Biochemist: The target is the acetolactate synthase 3 regulatory subunit domain protein from Alphaproteobacteria.

Target sequence: MTSFLIQLDHAEGSLQRLIGLIERRGFHIDQLAVADAGAHREVRIAVRGRDSGRCSEVLGRQIDRMIGARRVAPAASPHVEEAAPCPA

Starting minibinder: SEEEEDERDWRDDEFFQEAKKEFKEFFRERFGDEEAERAVKIFFVYDKKGNRVYVYFISDLPFGDEELKREVIRFFLRLWREFERRARERR

Co-folded model of the target and the binder:
Amino acid sequence: MTSFLIQLDHAEGSLQRLIGLIERRGFHIDQLAVADAGAHREVRIAVRGRDSGRCSEVLGRQIDRMIGARRVAPAASPHVEEAAPCPA
Amino acid sequence: SEEEEDERDWRDDEFFQEAKKEFKEFFRERFGDEEAERAVKIFFVYDKKGNRVYVYFISDLPFGDEELKREVIRFFLRLWREFERRARERR
Repeated sequence: MTSFLIQLDHAEGSLQRLIGLIERRGFHIDQLAVADAGAHREVRIAVRGRDSGRCSEVLGRQIDRMIGARRVAPAASPHVEEAAPCPA
Repeated sequence: SEEEEDERDWRDDEFFQEAKKEFKEFFRERFGDEEAERAVKIFFVYDKKGNRVYVYFISDLPFGDEELKREVIRFFLRLWREFERRARERR
């Protein structure tokens, strides 16, 4: 299980697009937390691949390509060590 | 401490109370009252200084039905859109 912390712009449907991307790429969403932080939304999302072929690092790069979304490196937020790079 | 006297507590907001009720009723129809309360928790947390709203749910449902899990997420997104619209009207 991998967690992402993402800043979303205040565009209508941005949260819906983020969740749709995650589901289309074959991940289950185990937890979702959304905070409206004034200028942006902060989204913490815990995901797990539906099968062993899913790589969360690839998903993270796909999130980075979304318009109006960017991953954030929290100062001490991830309580779980980051997953190792995807094997092959 | 007495610094809790903010203008409003988002947790007590009528919209969020109704949204929580609708979410529980959706699950109650499927699984009963107590399972609806436990399987998915939605917390609307309002940060009185930053006007933040936090919404949490735990998708560790007692069933492996992906279709139902997606319906839960779709329901949450509908509520989130209503929250966005209401926040915009508040301006």

Every structure, and every gain, loss or tie in binding, is computed rather than measured.

Do the binder substitutions Y56H and R70L reduce predicted binding?

Structural biologist: Yes, they reduce it. Binder Tyr56 rests on target Ala33, while binder Arg70 sits near the like-charged target Arg50. The mutant has no reliable pose, and neither substitution can be blamed alone. The starting design remains the current lead.

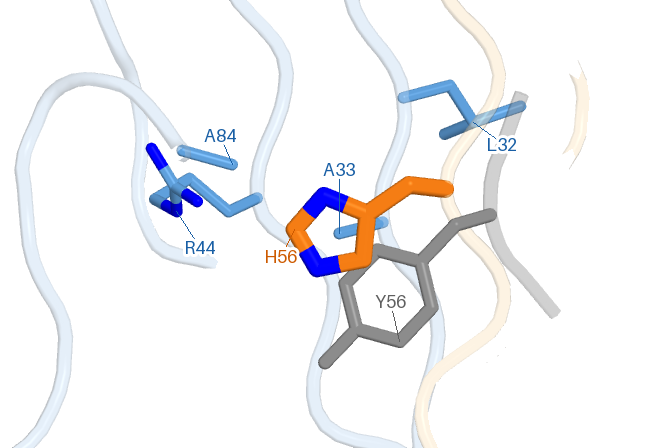
Y56H near target Leu32, Ala33 and Arg44, with the old side chain gray, the new one orange and target residues blue. Each close-up shows one of several predicted models, with close polar atoms joined by dashes; a bond that most other predictions lack is treated as absent in the text.

Biochemist: With I73F and F76H, is modelled binding stronger or weaker?

Structural biologist: Weaker. On the binder's third helix, Ile73 meets target Ile19 and Ile29, and Phe76 covers target Leu32 and Val34. The new contacts are uncertain, but extra bulk or a polar ring may suit this greasy surface poorly.

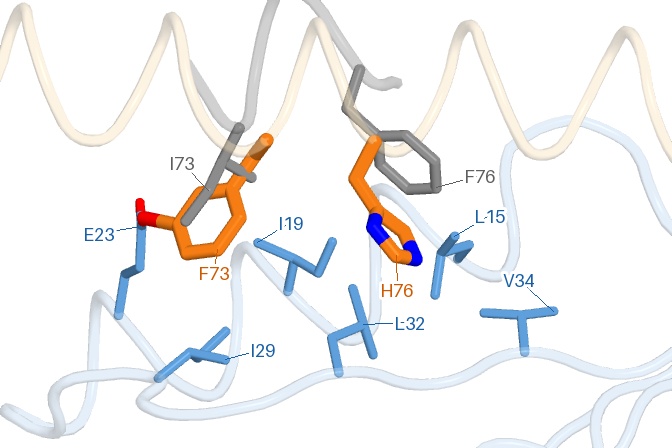
I73F and F76H with target Ile19, Ile29, Leu32 and Val34.

Biochemist: Is predicted binding worse or better with F76I and E84W?

Structural biologist: Worse, with no dependable placement. The binder gives up the ring over target Leu32 and Val34, and the charge that pairs with target Arg41. Either loss could matter.

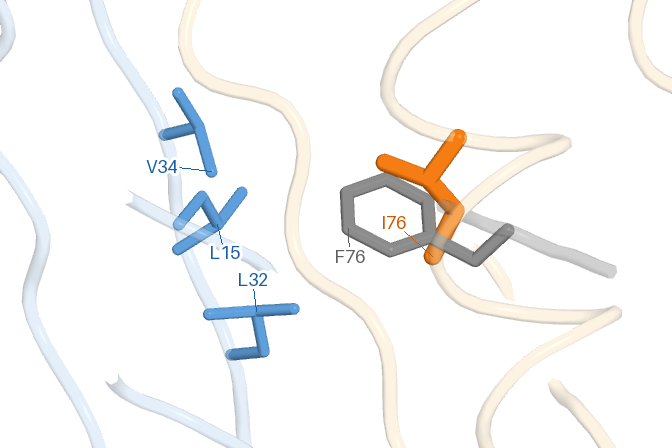
F76I beside target Leu15, Leu32 and Val34.

Biochemist: True or false: V53P with W80Y changes computed binding very little.

Structural biologist: True, so the current lead stays. In the binder's second strand, proline, which lacks an amide hydrogen, loses Val53's backbone hydrogen bond to target Asp36. Binder Tyr80 keeps tryptophan's contacts with target Leu15, Val34 and Arg41, and hydrogen-bonds to that arginine, which may compensate.

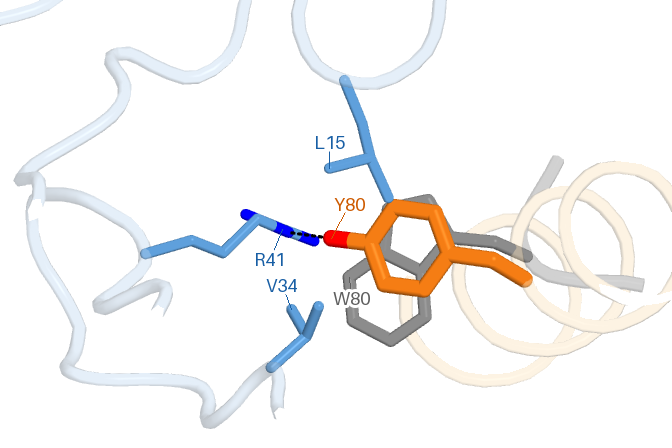
W80Y with target Leu15, Val34 and Arg41.

Biochemist: Are L77Y and E84Q expected to reduce binding?

Structural biologist: Yes, they are. Binder Leu77 nestles against target Leu15, Gln16 and Ile19, where tyrosine may be too large, and glutamine cannot keep the salt bridge to target Arg41. Without a trustworthy pose, both explanations are tentative.

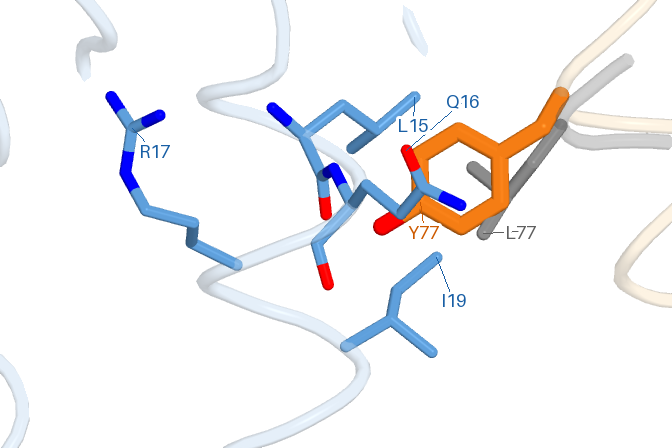
L77Y, laid onto the earlier design's pose, near target Leu15, Gln16 and Ile19.

Biochemist: Pick the word for predicted binding with V55M and W80M: stronger or weaker?

Structural biologist: Weaker. Binder Val55 pairs its backbone with target Val34, a residue that binder Trp80 also covers. Flexible methionines may fill this region less snugly, though their placement is unresolved.

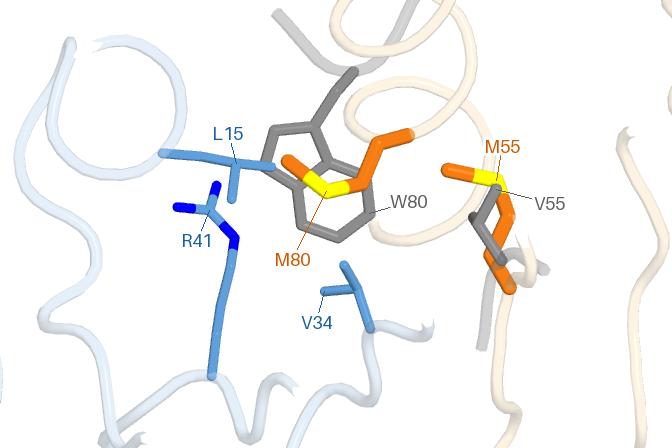
W80M and V55M with target Leu15, Val34 and Arg41.

Biochemist: Is modelled binding worse or better with R52E and I73R?

Structural biologist: Worse, and the docking is uncertain. Binder Arg52 lies against target Asp36 and Ala37, so glutamate could be repelled. I73R also brings charge to the position facing the target's hydrophobic Ile19 and Ile29.

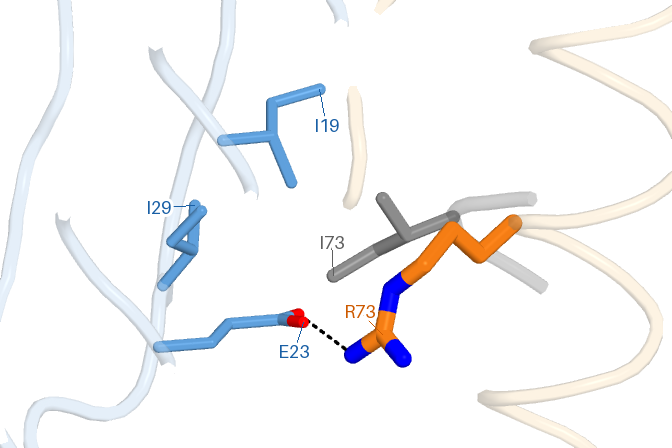
I73R near target Ile19, Glu23 and Ile29.

Biochemist: True or false: G50Y with K69R hardly alters predicted binding.

Structural biologist: False; it improves, and this mutant becomes the current lead. Binder loop position 50 makes no lasting target contact before or after. Binder Lys69's salt bridge to target Asp30 gives way to arginine packing against and hydrogen-bonding to target His28. Elsewhere, binder Arg52 gains a salt bridge to target Glu42. Arginine's longer reach at 69 may help, but its effect isn't isolated.

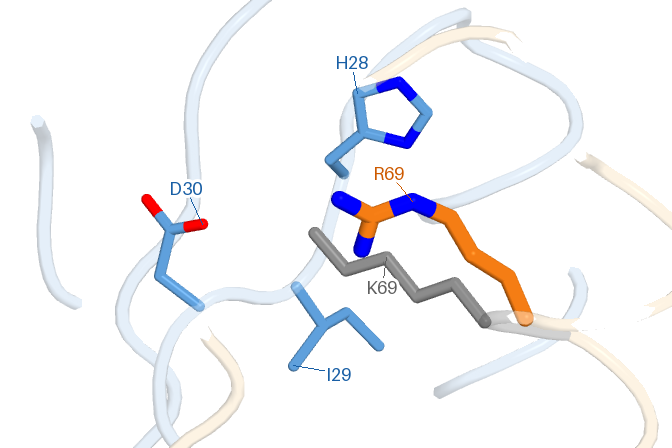
K69R beside target His28, Ile29 and Asp30.

Biochemist: Does W80I reduce computed binding?

Structural biologist: Yes, sharply. Binder Trp80 now spans target Leu15, Val34, Ala35, Asp36 and Arg41. The mutant yields no convincing complex, probably because isoleucine cannot cover a patch that broad.

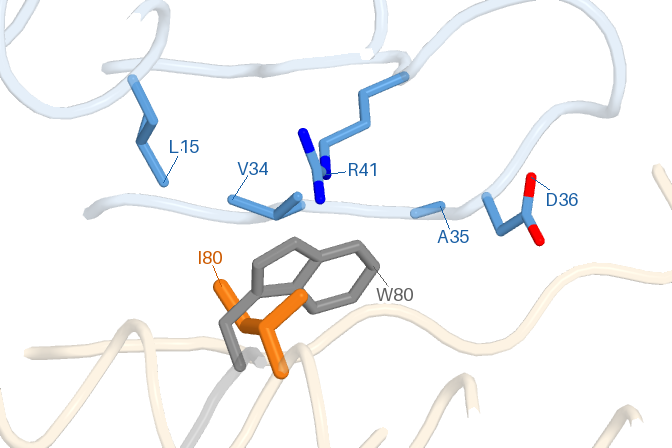
W80I with target Leu15, Val34, Ala35, Asp36 and Arg41.

Biochemist: Should we expect stronger or weaker binding from Y54Q with W80V?

Structural biologist: Far weaker, with no settled pose. The binder loses both Tyr54's ring against target Ala35 and Trp80's wide footprint. Valine is plausibly too small, like isoleucine, though Y54Q may contribute.

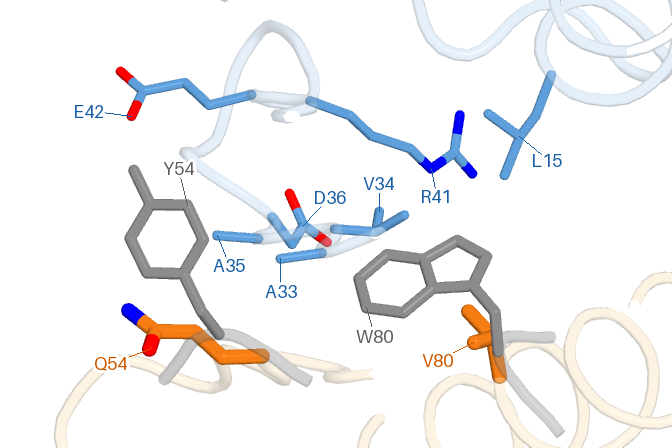
W80V and Y54Q near target Leu15, Val34, Ala35 and Arg41.

Biochemist: Is predicted binding worse or better with F57I?

Structural biologist: Much worse. Binder Phe57 holds target Leu32 through both packing and a backbone hydrogen bond. Isoleucine's contacts can't be assigned, but being hydrophobic and suited to a strand seems insufficient here.

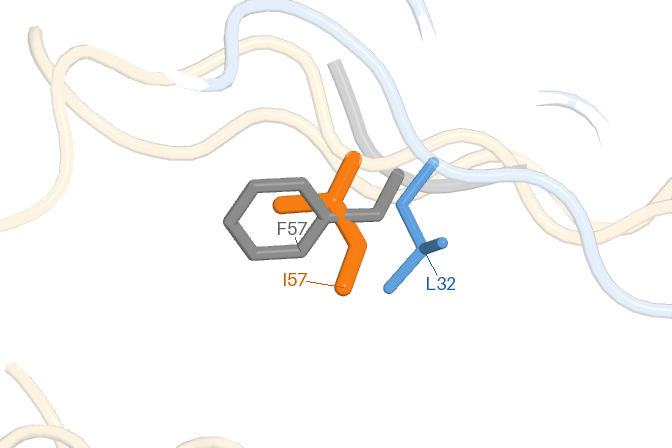
F57I beside target Leu32.

Biochemist: True or false: against the current lead, V55L with L61P changes modelled binding very little.

Structural biologist: False; it improves, and both are carried forward. Binder Leu55 keeps valine's backbone bond to target Val34, while loop position 61 has no persistent target contact either way. Binder Tyr54 gains packing against target Val34 and Arg44, so the strand may settle differently, but the substituted residues' own contacts don't explain the gain.

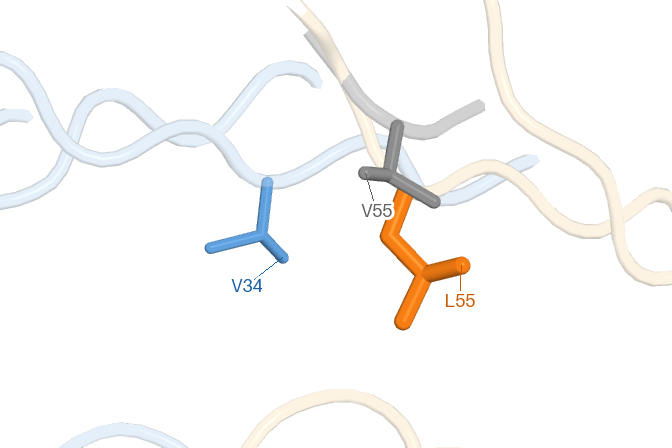
V55L beside target Val34.

Biochemist: Do I58R and L77S reduce predicted binding?

Structural biologist: Yes, greatly. Binder Ile58 leans on target Gln31, and binder Leu77 on target Leu15 and Gln16. The mutant can't be placed reliably; serine may leave a gap beneath the helix, or arginine may disturb the strand.

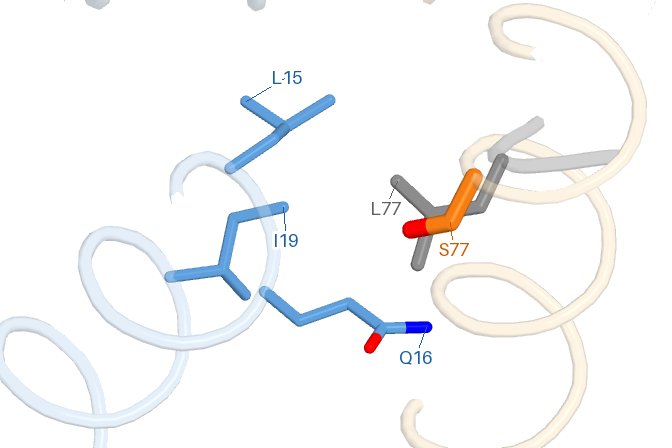
L77S with target Leu15, Gln16 and Ile19.

Biochemist: Which word fits computed binding with Y56E: stronger or weaker?

Structural biologist: Stronger, making this the current lead. Like the tyrosine, binder Glu56 hydrogen-bonds to target Gln31 and lies against target Gln31 and Ala33, so the ring appears dispensable. Binder Ser59 gains a hydrogen bond to the backbone of target Ile29, while binder Arg52 loses its salt bridge to target Glu42. Better seating of the strand's end is one possible reason for the gain.

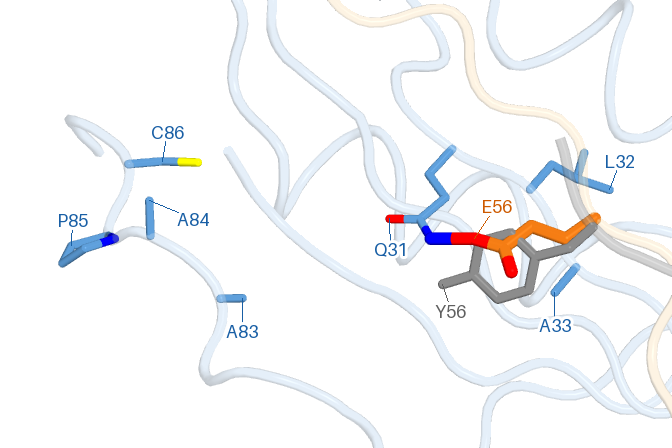
Y56E near target Gln31, Leu32 and Ala33.

Biochemist: Is expected binding worse or better with F57L and W80V?

Structural biologist: Worse. Binder Leu57 retains the backbone bond to target Leu32 but loses phenylalanine's packing against target Ile29 and Leu32. Of tryptophan's whole patch, binder Val80 reaches only target Val34. Both smaller side chains probably bury less surface.

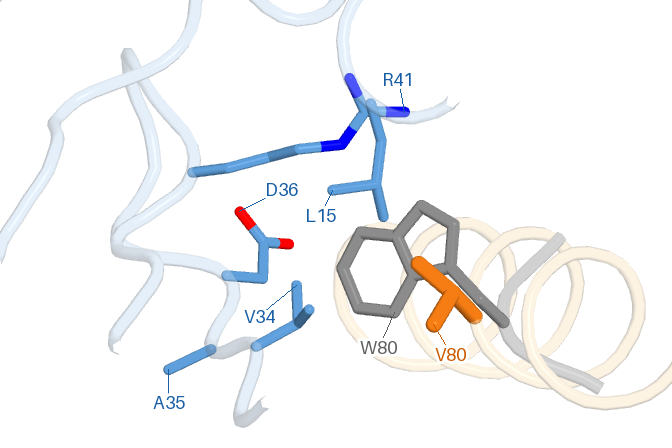
W80V with target Leu15, Val34, Ala35, Asp36 and Arg41.

Biochemist: True or false: Y54I makes little difference to predicted binding.

Structural biologist: False; it deteriorates badly. Binder Tyr54 stretches across target Ala33, Val34, Ala35 and Arg44, hydrogen-bonding to the arginine. Isoleucine touches only Ala33, and binder Asp47 loses its salt bridge to that same arginine. A flat ring with a polar tip seems well matched to small residues bordered by a charge.

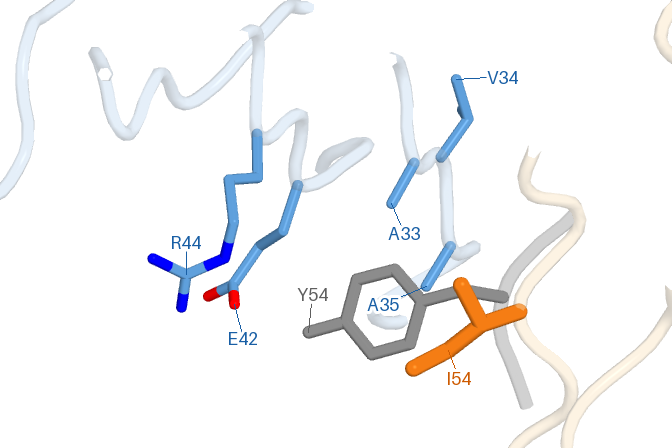
Y54I near target Ala33, Val34, Ala35 and Arg44.

Biochemist: Do E3D and F57L reduce modelled binding?

Structural biologist: Yes, by a wide margin. Binder position 3 has no stable target contact in either form. Binder Leu57 merely grazes target Ile29, Asp30 and Gln31, without phenylalanine's hold on target Leu32. That again suggests the ring matters, though the contacts don't clearly explain why this mutant fares worse than F57L with W80V.

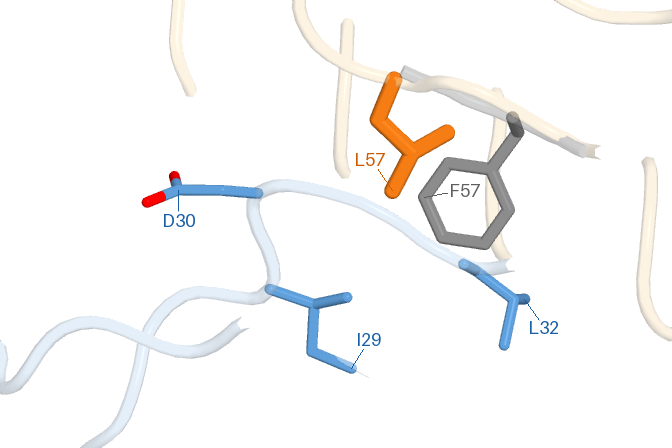
F57L beside target Ile29, Asp30 and Leu32.

Biochemist: Which design is best overall?

Structural biologist: The one carrying G50Y, V55L, Y56E, L61P and K69R. It is predicted to bind far better than the start, with a confidently modelled interface.

Its sequence: SEEEEDERDWRDDEFFQEAKKEFKEFFRERFGDEEAERAVKIFFVYDKKYNRVYLEFISDPPFGDEELRREVIRFFLRLWREFERRARERR

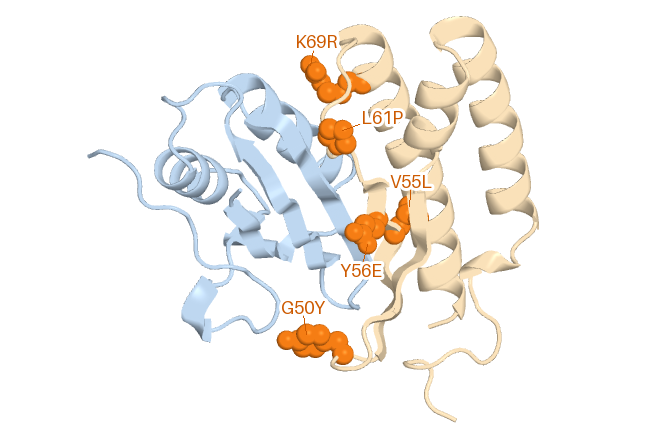
The final complex, with the target pale blue, the binder pale orange and side chains that differ from the start as orange spheres.

Biochemist: What does this target want from a binder?

Structural biologist: The predictions favor a strand whose backbone pairs with target Leu32 and Val34, beside a helix covering the neighbouring hydrophobic surface. The clearest preferences are for aromatic residues at binder Tyr54, Phe57 and Trp80, where isoleucine alone is very costly in each case. Tyrosine may serve at 80, though it appears only alongside V53P.

They also favor keeping binder Ile73, Phe76 and Leu77 as hydrophobic packing residues, and Glu84 opposite target Arg41, although that evidence comes from paired substitutions. At binder position 56, facing target Gln31, glutamate is preferred to tyrosine. The binder's Tyr50 with Arg69, and Leu55 with Pro61, are favored as pairs.

The predictions argue against swapping the aromatic anchors for smaller aliphatic side chains and, less firmly, against putting charge, polarity or extra bulk on the helix's hydrophobic face.